Biochemist: The target is (2,3-dihydroxybenzoyl)adenylate synthase, a bacterial protein, and the sequence used is MINRGGEKISAEEVENLVYRLPQVSQVAAVAMPDPEPGERLCVYVVPQPDAAVTLDGIRASMDEAGVSRFKLPERLIVVDELPTTKVGKIDKKALRAALAAPHR
The binder is a nanobody, numbered sequentially along its chain, and it starts as QVQLVESGGGLVQAGGTLKLSCAASGSISSLNSLAWYRQAPGKQRELVASIFSESVTWYADSVKGRFTISKDNAENTLYLRMNSLKPEDTAVYYCKALYNTPSSRDNYWGQGTQVTVSS

Co-folded model of the target and the binder:
């Protein structure tokens, strides 16, 4: 559950909607802190081979699915593969930690 | 446009160590993801390791504990340190950089460096 300005956004709900895009192979939704307000929604995506994924495309698809604009992702990070824990599950702790690092 | 040039490949005996380098013609600090891929004869190119940030990495199961991916933003260089090499690690190794903007996505590939591990 991602808390954003007092509204709760299910990570699973976001991930399921983003998976509907044919360009997406894997997705992980995580919260990142936003000092003014609450947490911001970030999606990490592994695209299908040779596919393009954009933040605007994701936001448009979710908007068409009826997701309120306040719940839409504000950041997209495209990666070659998602980090996994020792047991092979997606390591969301690592993904959240990467959002705390400065990006210049 | 970013150009990527790999180096450090060669012939090594099983159990040996190599360090691959990938020099970028531009700043790598703005790239979303950097990765090493490899392609053995008769096989498809496979992801070996990737690095999103200095603390967030991924490794294929076949190389975990033996290979270490790293980057040096000041030198615009990506590295792969390969320890305990096995004959099945024999392949051409490619550097890849993933860069995307709000309106585009660009993948940059190096030309590859050969790694041959003899038994």
């Amino acid at each position: 559950m991602i808390n954003r300005g007092g509204e709760k956004i299910s990570a699973e709900e976001v991930e399921n909607l983003v998976y509907r895009l044919p360009q997406v192979s894997q997705v992980a939704a995580v919260a990142m802190p936003d000092p003014e307000p609450g947490e911001r929604l970030c999606v990490y995506v592994v695209p299908q081979p040779d596919a393009a994924v954009t933040l605007d495309g994701i936001r448009a698809s979710m908007d068409e699915a009826g997701v309120s604009r306040f719940k839409l992702p504000e950041r997209l990070i495209v990666v070659d593969e998602l980090p996994t824990t020792k047991v092979g599950k997606i390591d969301k702790k690592a993904l959240r930690a990467a959002l705390a690092a400065p990006h210049r | 446009q970013v150009q990527l040039v790999e180096s450090g490949g060669g012939l090594v005996q099983a159990g040996g160590t190599l360090k691959l380098s990938c020099a970028a013609s531009g700043s790598i600090s703005s790239l979303n993801s950097l990765a090493w891929y490899r392609q053995a004869p008769g096989k498809q190119r496979e992801l070996v390791a990737s690095i999103f940030s200095e603390s967030v990495t991924w490794y294929a199961d076949s190389v975990k504990g033996r290979f270490t991916i790293s980057k040096d933003n000041a030198e615009n260089t990506l590295y792969l340190r390969m320890n305990s090499l096995k004959p099945e690690d024999t392949a051409v190794y490619y550097c890849k950089a993933l860069y995307n903007t709000p309106s585009s996505r660009d993948n940059y590939w190096g030309q590859g460096t050969q790694v041959t591990v003899s038994s």
Everything we say about structure or binding here is a computer prediction; no assay stands behind it.

Biochemist: The first round combines Ser50Lys + Ser53Phe + Trp58Met, all in CDR2. In the reference, Ser50 lightly meets the target's Asp80 and Glu81, Ser53 grazes its Ala98, and Trp58 lies against its Glu81. What is predicted?

Structural biologist: A predicted loss, so the reference stays. The model can't place this variant with confidence, so the new contacts are unreadable. Lys50 has the right charge for two acidic neighbours, which suggests that attraction alone can't rescue the set. The three mutations can't be told apart.

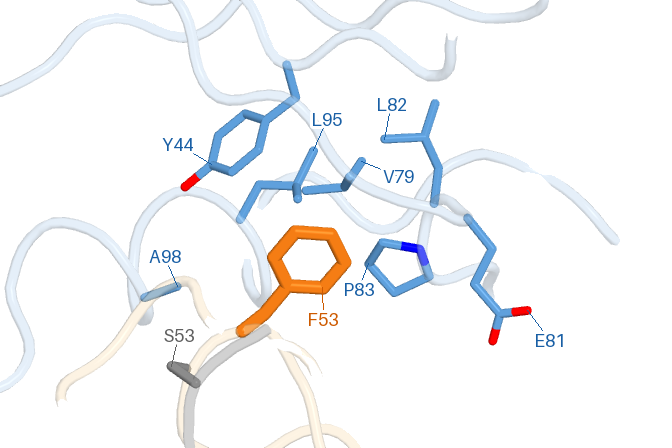
Ser53Phe is shown in close-up, with the old side chain gray, the new one orange and target residues such as Tyr44, Val79 and Ala98 blue. These views use one predicted model apiece and draw its polar contacts as dashes; the text follows the consensus of the predictions, so the two can differ.

Biochemist: Next, Ser33Asn + Leu98Val + Pro102Ala. Ser33, in CDR1, hydrogen-bonds to the target's Asp80. In CDR3, Leu98 covers the target's Val78 and Val79, while Pro102 just reaches its Thr54.

Structural biologist: This variant is predicted to bind worse, and the reference is unchanged. Its pose is too uncertain to give contacts. One possible factor is that Val98 is smaller than leucine and would cover less of the nonpolar strand, but the blame may lie with any of the three.

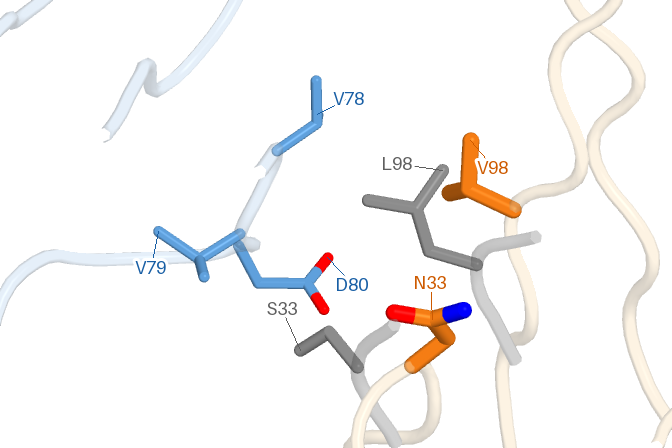
Leu98Val and Ser33Asn are laid onto the earlier design's pose, near the target's Val78, Val79 and Asp80.

Biochemist: What about Ala35Ser + Ser50Thr? Ala35, in CDR1, has slight contact with the target's Asp80, and Ser50 sits lightly by Asp80 and Glu81.

Structural biologist: The predicted effect is negative, and the reference stands. Both changes are small and add no charge, yet the model loses its confident placement. The contacts don't explain why.

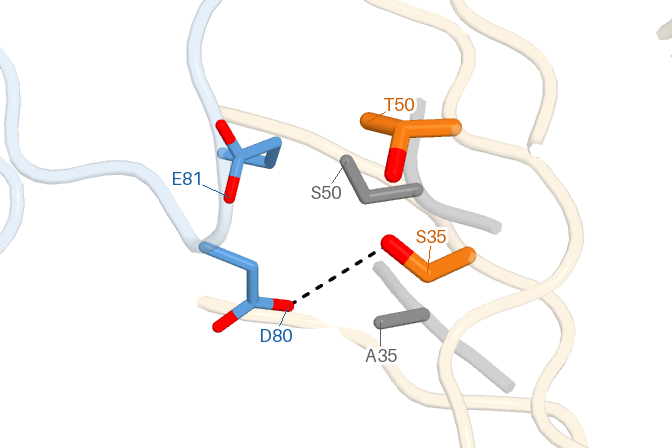
Ala35Ser and Ser50Thr are shown beside the target's Asp80 and Glu81.

Biochemist: Then Asn32Leu + Ser33Thr + Ser50Val. Asn32 makes a light touch on the target's Val78, Ser33 holds its hydrogen bond to Asp80, and Ser50 is again near Asp80 and Glu81.

Structural biologist: Predicted to be harmful, so it isn't carried forward. No reliable interface emerges. Leu32 and Val50 both replace polar side chains with nonpolar ones, and Val50 would face two acids, which may be a poor match. The set doesn't show which mutation matters.

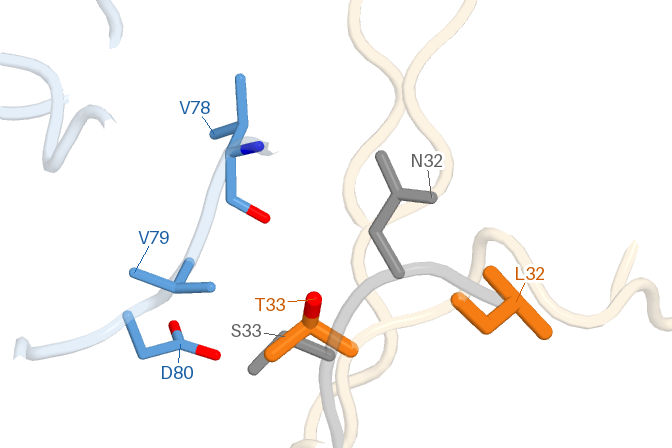
Ser33Thr and Asn32Leu are laid onto the earlier design's pose, near the target's Val78, Val79 and Asp80.

Biochemist: Now Ser33Thr by itself, with that same Asp80 hydrogen bond at stake.

Structural biologist: It is predicted to be harmless but no improvement, so the reference keeps Ser33. Thr33 hydrogen-bonds to the backbone of the target's Val78 and rests against Val78 and Val79. Meanwhile Lys96 loses packing against Asp80, and Leu98 loses its contact with Val79. The gains and losses plausibly cancel. Thr33 alone therefore doesn't account for the previous result.

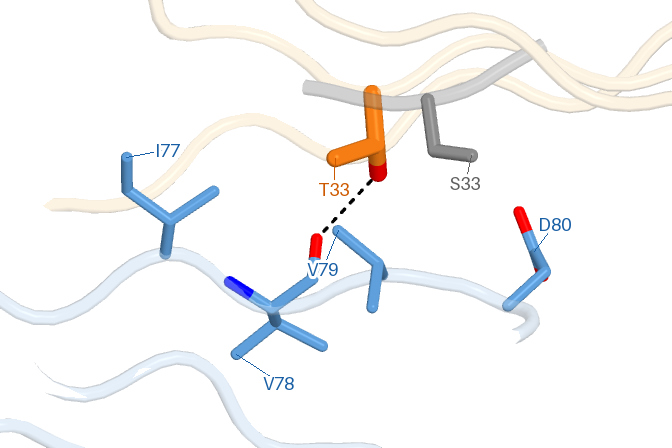
Ser33Thr is shown with the target's Ile77, Val78, Val79 and Asp80.

Biochemist: Same position, different chemistry: Ser33Asp, again replacing the serine that hydrogen-bonds to the target's Asp80.

Structural biologist: A predicted loss, and the reference remains. The new pose isn't trustworthy enough to describe. The likely reason is charge: Asp33 would bring a second negative group up to the target's Asp80.

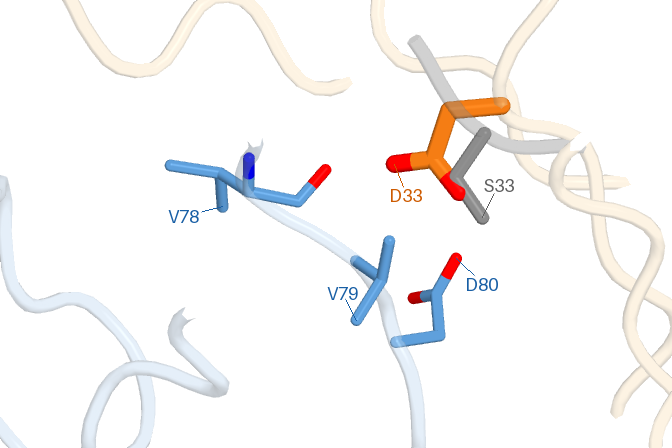
Ser33Asp is laid onto the earlier design's pose, near the target's Val78, Val79 and Asp80.

Biochemist: Moving to CDR3, Arg105Trp. Arg105 hydrogen-bonds to the backbone of the target's Val53 and lies along Val78.

Structural biologist: A large predicted gain, and Trp105 enters the reference. It keeps the hydrogen bond to Val53 and the contact with Val78, and adds the target's Pro47. Elsewhere, Ser33 now meets Val79 and also bonds to the backbone of Asp80, though Lys96 packs less against Asp80. The broad aromatic ring probably suits this nonpolar patch better than a charged arginine.

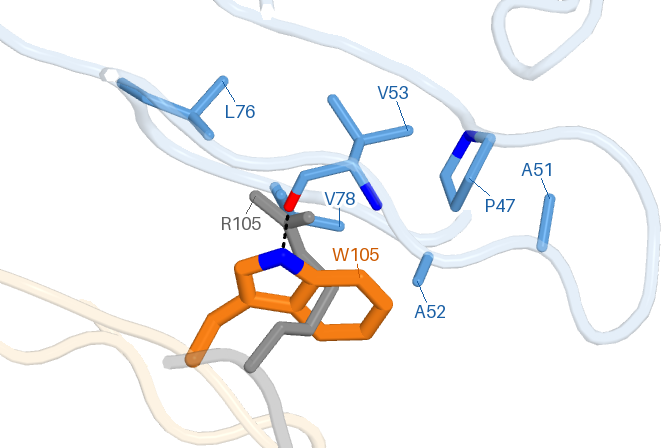
Arg105Trp is shown with the old binder laid onto the new pose, near the target's Pro47, Val53 and Val78.

Biochemist: With Trp105 in place, take Asn100Ser in CDR3. Asn100 hydrogen-bonds to the backbone of the target's Val78 and touches Ile77.

Structural biologist: It is predicted to bind worse, so Asn100 stays. Ser100 has only faint contact with the target's Val53, Leu76 and Val78. Trp105 gains Ala52, but Ser33 loses its bond to the backbone of Asp80, Leu47 its contact with Glu81, and Ser53 its contact with Ala98. Serine is shorter than asparagine, and probably can't make the same reach.

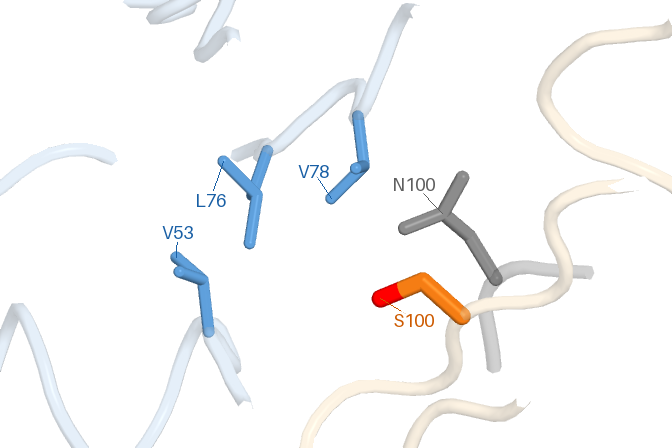
Asn100Ser is shown with the old binder laid onto the new pose, near the target's Val53, Leu76 and Val78.

Biochemist: Back to CDR2 for Ser50Ile on its own. Ser50 still has only slight contact with the target's Asp80 and Glu81.

Structural biologist: A large predicted loss; the reference is untouched. Ile50 does press more firmly on both acids, but Ser33 loses its hydrogen bonds to Asp80, and Ala35 its contact there. A bulky, nonpolar side chain is probably a poor neighbour for two charged residues.

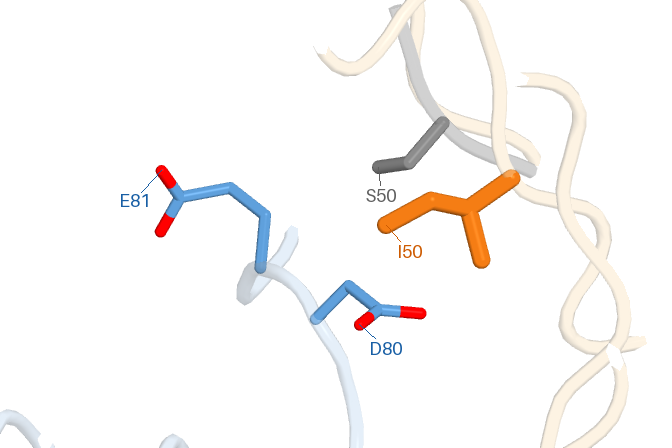
Ser50Ile is shown beside the target's Asp80 and Glu81.

Biochemist: Next, Leu98Glu + Asn100Trp. Leu98 covers the target's Val78 and Val79; Asn100 touches Ile77 and bonds to the backbone of Val78.

Structural biologist: The predicted effect is strongly negative, and neither mutation is kept. The model offers no dependable pose. Glu98 would put a negative charge against a nonpolar strand and close to Asp80, a likely problem, though Trp100 may share the blame.

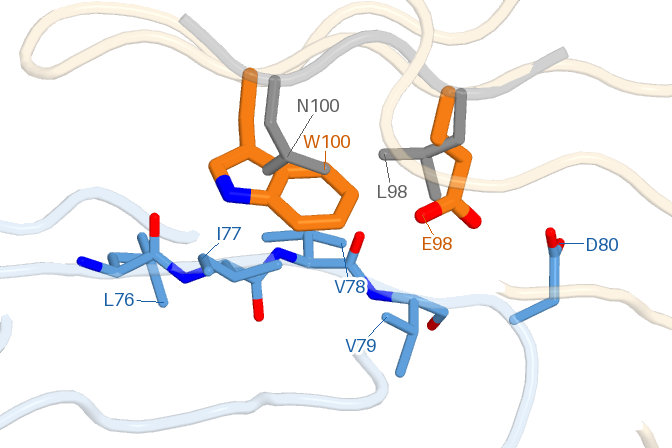
Asn100Trp and Leu98Glu are laid onto the earlier design's pose, near the target's Ile77, Val78, Val79 and Asp80.

Biochemist: What of Ser33Gly + Lys96Arg? Ser33 touches the target's Val79 and hydrogen-bonds to Asp80, both side chain and backbone. Lys96, in CDR3, forms a salt bridge with Asp80.

Structural biologist: This pair is predicted to be very harmful, so the reference holds. The interface can't be read with confidence. Gly33 has no side chain to make the serine's bonds, which may matter most, since Arg96 keeps the positive charge. The pair leaves that unproven.

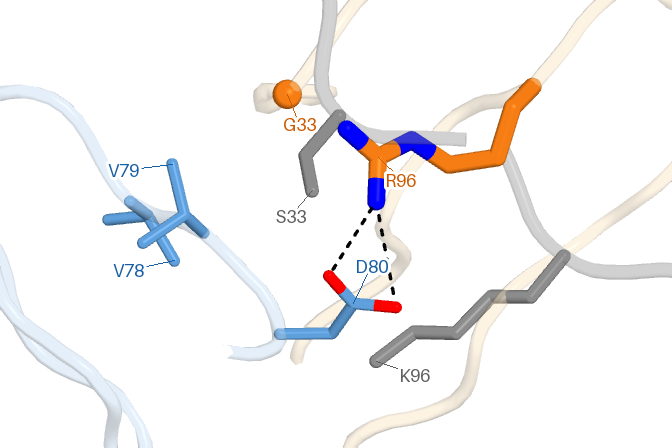
Ser33Gly and Lys96Arg are shown near the target's Val78, Val79 and Asp80.

Biochemist: Position 50 once more, with Ser50Tyr. The serine's contact with the target's Asp80 and Glu81 is still slight.

Structural biologist: A predicted loss, and Ser50 remains. Yet Tyr50 leans on both acids and hydrogen-bonds to the backbone of Glu81, while Ala35 loses its contact with Asp80. The local contacts look richer, so they don't explain the result; the extra bulk may carry a cost they don't show.

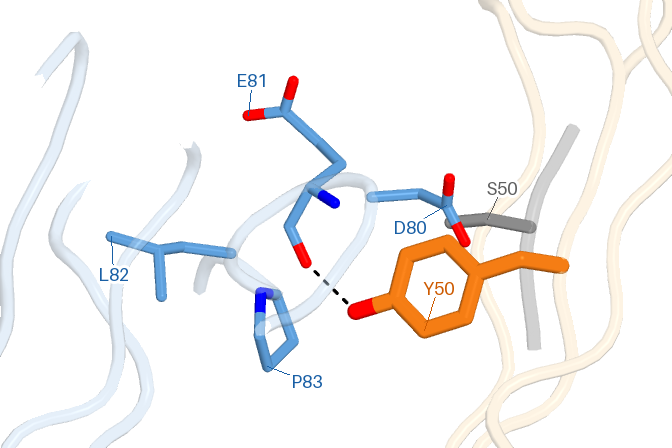
Ser50Tyr is shown near the target's Asp80, Glu81, Leu82 and Pro83.

Biochemist: Now Trp58Thr + Trp105Thr. Trp58 lies against the target's Glu81. Trp105 covers Pro47 and Val78 and bonds to the backbone of Val53.

Structural biologist: A predicted gain, so both threonines join the reference. Thr58 hydrogen-bonds to Glu81 and stays in contact with it. Thr105 keeps the Val53 bond and Val78 but gives up Pro47. Phe52 shifts towards the target's Pro83 and Leu95, away from Ile77 and Ala98; Leu98 gains Asp80, and Asn100 loses Ile77. A small polar residue plausibly suits Glu81, but the pair can't be split.

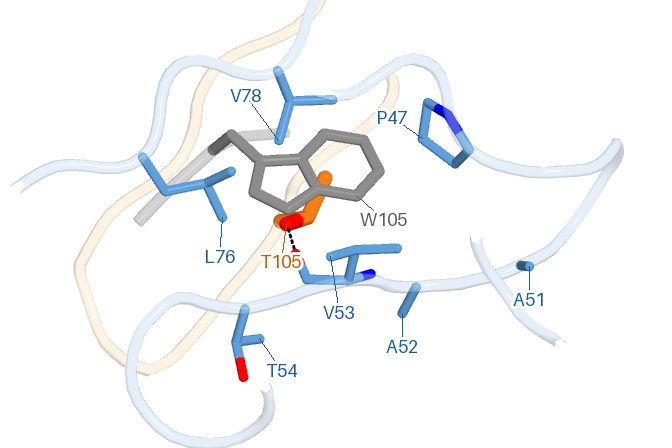
Trp105Thr is shown near the target's Pro47, Val53 and Val78.

Biochemist: From there, Leu34Pro + Asn100Ser + Pro102Gly. Leu34, in CDR1, is just within reach of the target's Asp80. Asn100 bonds to the backbone of Leu76 and Val78 and touches Val78. Pro102 pairs backbone to backbone with Leu55 and Asp56, and also covers Leu55.

Structural biologist: A large predicted loss; the reference doesn't change. No firm pose results. Asn100Ser was already predicted to be harmful alone on an earlier reference, so it may contribute. Proline and glycine also alter backbone freedom, but their shares are unknown.

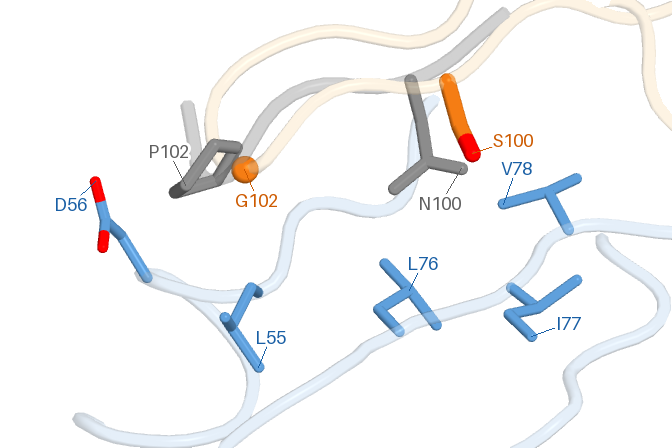
Pro102Gly and Asn100Ser are shown near the target's Leu55, Asp56, Leu76 and Val78.

Biochemist: Consider Leu34Thr + Glu54Lys. Leu34 has that slight contact with the target's Asp80, and Glu54, in CDR2, has no steady contact.

Structural biologist: Predicted to be neutral, so neither is adopted. Thr34 and Lys54 behave at the interface much as the old residues do. Around them, Phe52 regains the target's Ile77 and Ala98 but leaves Val79 and Pro83, Ser55 bonds to the backbone of Ala94, and Ser33 loses its bond to Asp80. These changes probably balance out.

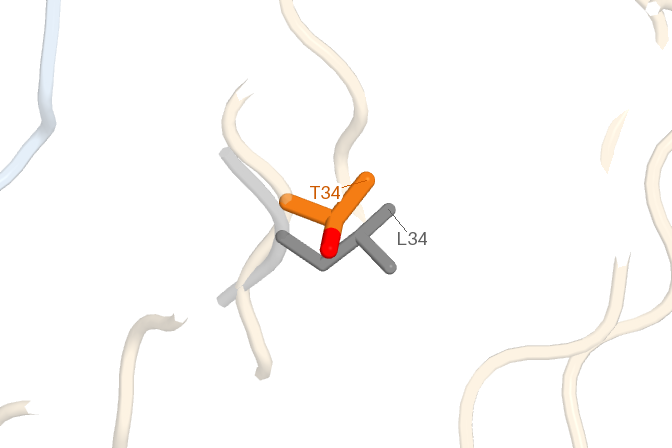
Leu34Thr is shown in close-up, with no target residue near enough to be drawn.

Biochemist: And Ser29Arg, in CDR1, where the serine has no steady target contact?

Structural biologist: Little predicted change, and the reference keeps Ser29. Arg29 reaches the target's Arg104, touching it and hydrogen-bonding to its backbone, but Thr58 loses its bond to Glu81. One contact may simply offset the other, and two positive side chains are not natural partners.

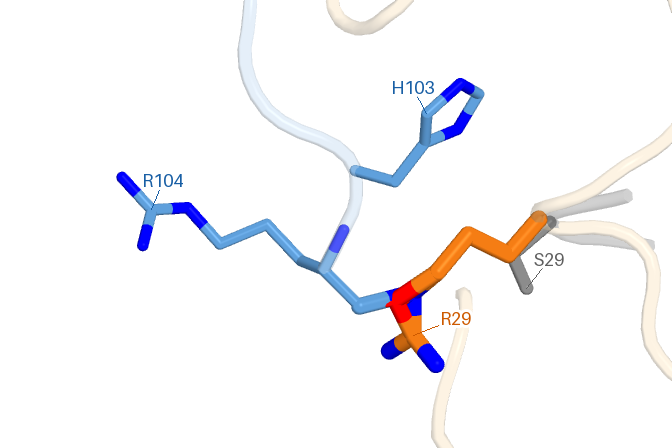
Ser29Arg is shown near the target's His103 and Arg104.

Biochemist: Then Ser33Tyr + Thr58Arg + Pro102Tyr. Ser33 touches the target's Val79 and bonds to Asp80, Thr58 bonds to Glu81, and Pro102 holds Leu55 and Asp56 through its backbone.

Structural biologist: It is predicted to bind far worse, and the reference stands. The placement is too unsure to interpret. Arg58 has a suitable charge for Glu81, so bulk is the likelier problem: all three side chains are larger. Which one matters most is unknown.

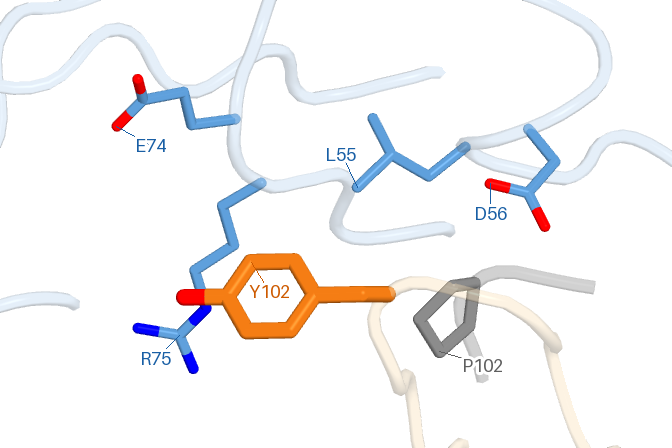
Pro102Tyr is shown near the target's Leu55, Asp56, Glu74 and Arg75.

Biochemist: Next, Leu98Ile + Ser103Gly + Thr105Tyr, all in CDR3. Leu98 covers the target's Val78, Val79 and Asp80. Ser103 lightly meets Thr54 and Asp56. Thr105 bonds to the backbone of Val53 and touches Val78.

Structural biologist: A predicted gain, and all three enter the reference. Ile98 keeps the same neighbours, Gly103 pairs backbone to backbone with Leu55, and Tyr105 keeps its bond while adding contact with Val53 itself. Leu31 reaches the target's His103. Phe52 regains Ile77 and Ala98 but leaves Pro83 and Leu95, and Thr58 loses its bond to Glu81. The aromatic ring of Tyr105 plausibly helps on this nonpolar patch, though the credit is shared.

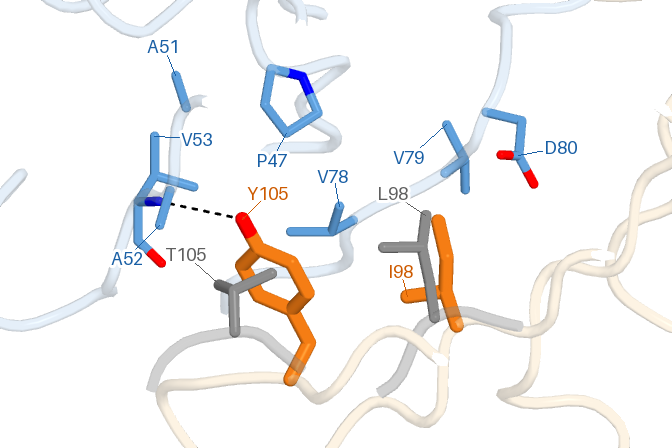
Thr105Tyr and Leu98Ile are shown near the target's Pro47, Val53, Val78, Val79 and Asp80.

Biochemist: So which design ends up as the overall best?

Structural biologist: That one. It differs from the start by Trp58Thr, Leu98Ile, Ser103Gly and Arg105Tyr, is predicted to bind far better than the start, and has a confidently modelled interface. Its sequence is QVQLVESGGGLVQAGGTLKLSCAASGSISSLNSLAWYRQAPGKQRELVASIFSESVTTYADSVKGRFTISKDNAENTLYLRMNSLKPEDTAVYYCKAIYNTPGSYDNYWGQGTQVTVSS

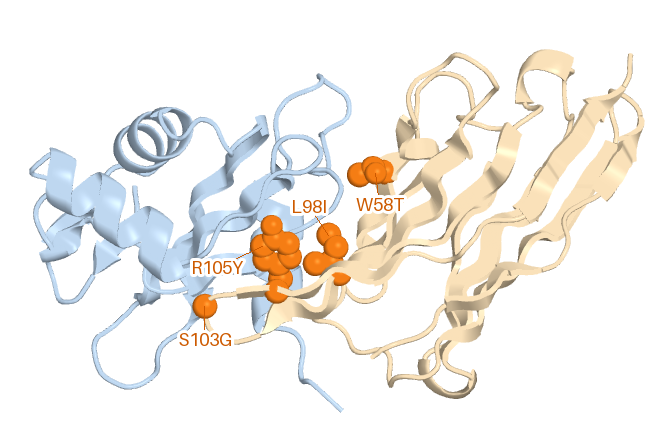
The whole final complex is shown with the target pale blue, the binder pale orange and the side chains that differ from the start as orange spheres.

Biochemist: What does this target want from a binder?

Structural biologist: The predictions favor matching two kinds of surface. Around the target's acidic Asp80 and Glu81, they favor a small, uncharged hydrogen-bonding residue at 33: serine works, threonine is tolerated alone, and aspartate is harmful. Lys96 supplies a salt bridge, and its one replacement, arginine, was tried only alongside Ser33Gly. Position 50 is best left as serine. Isoleucine and tyrosine are each harmful alone, and lysine, threonine and valine appear only in losing sets.

Biochemist: And the nonpolar side?

Structural biologist: Along the target's Val78 and Val79, position 98 suits leucine or isoleucine; valine and glutamate occur only in losing sets. Phe52 covers the same region and was never varied. Asn100 is worth keeping, since serine alone costs predicted binding. At 105, the favored side chain bonds to the backbone of Val53 and covers Val78. Tryptophan clearly beats arginine there, while threonine and then tyrosine arrive in winning sets.

Biochemist: Where should the advice stay tentative?

Structural biologist: At 58, threonine came with a gain, and methionine and arginine with losses, always in company. Gly103 is also unproven alone. Every set replacing Pro102 loses, so keeping it is the cautious choice. Position 29 looks tolerant, as do 34 and 54 when changed together to threonine and lysine. Above all, avoid adding negative charge beside Asp80 or bulk at position 50, and don't count contacts as proof: Tyr50 gains several and is still predicted to bind worse.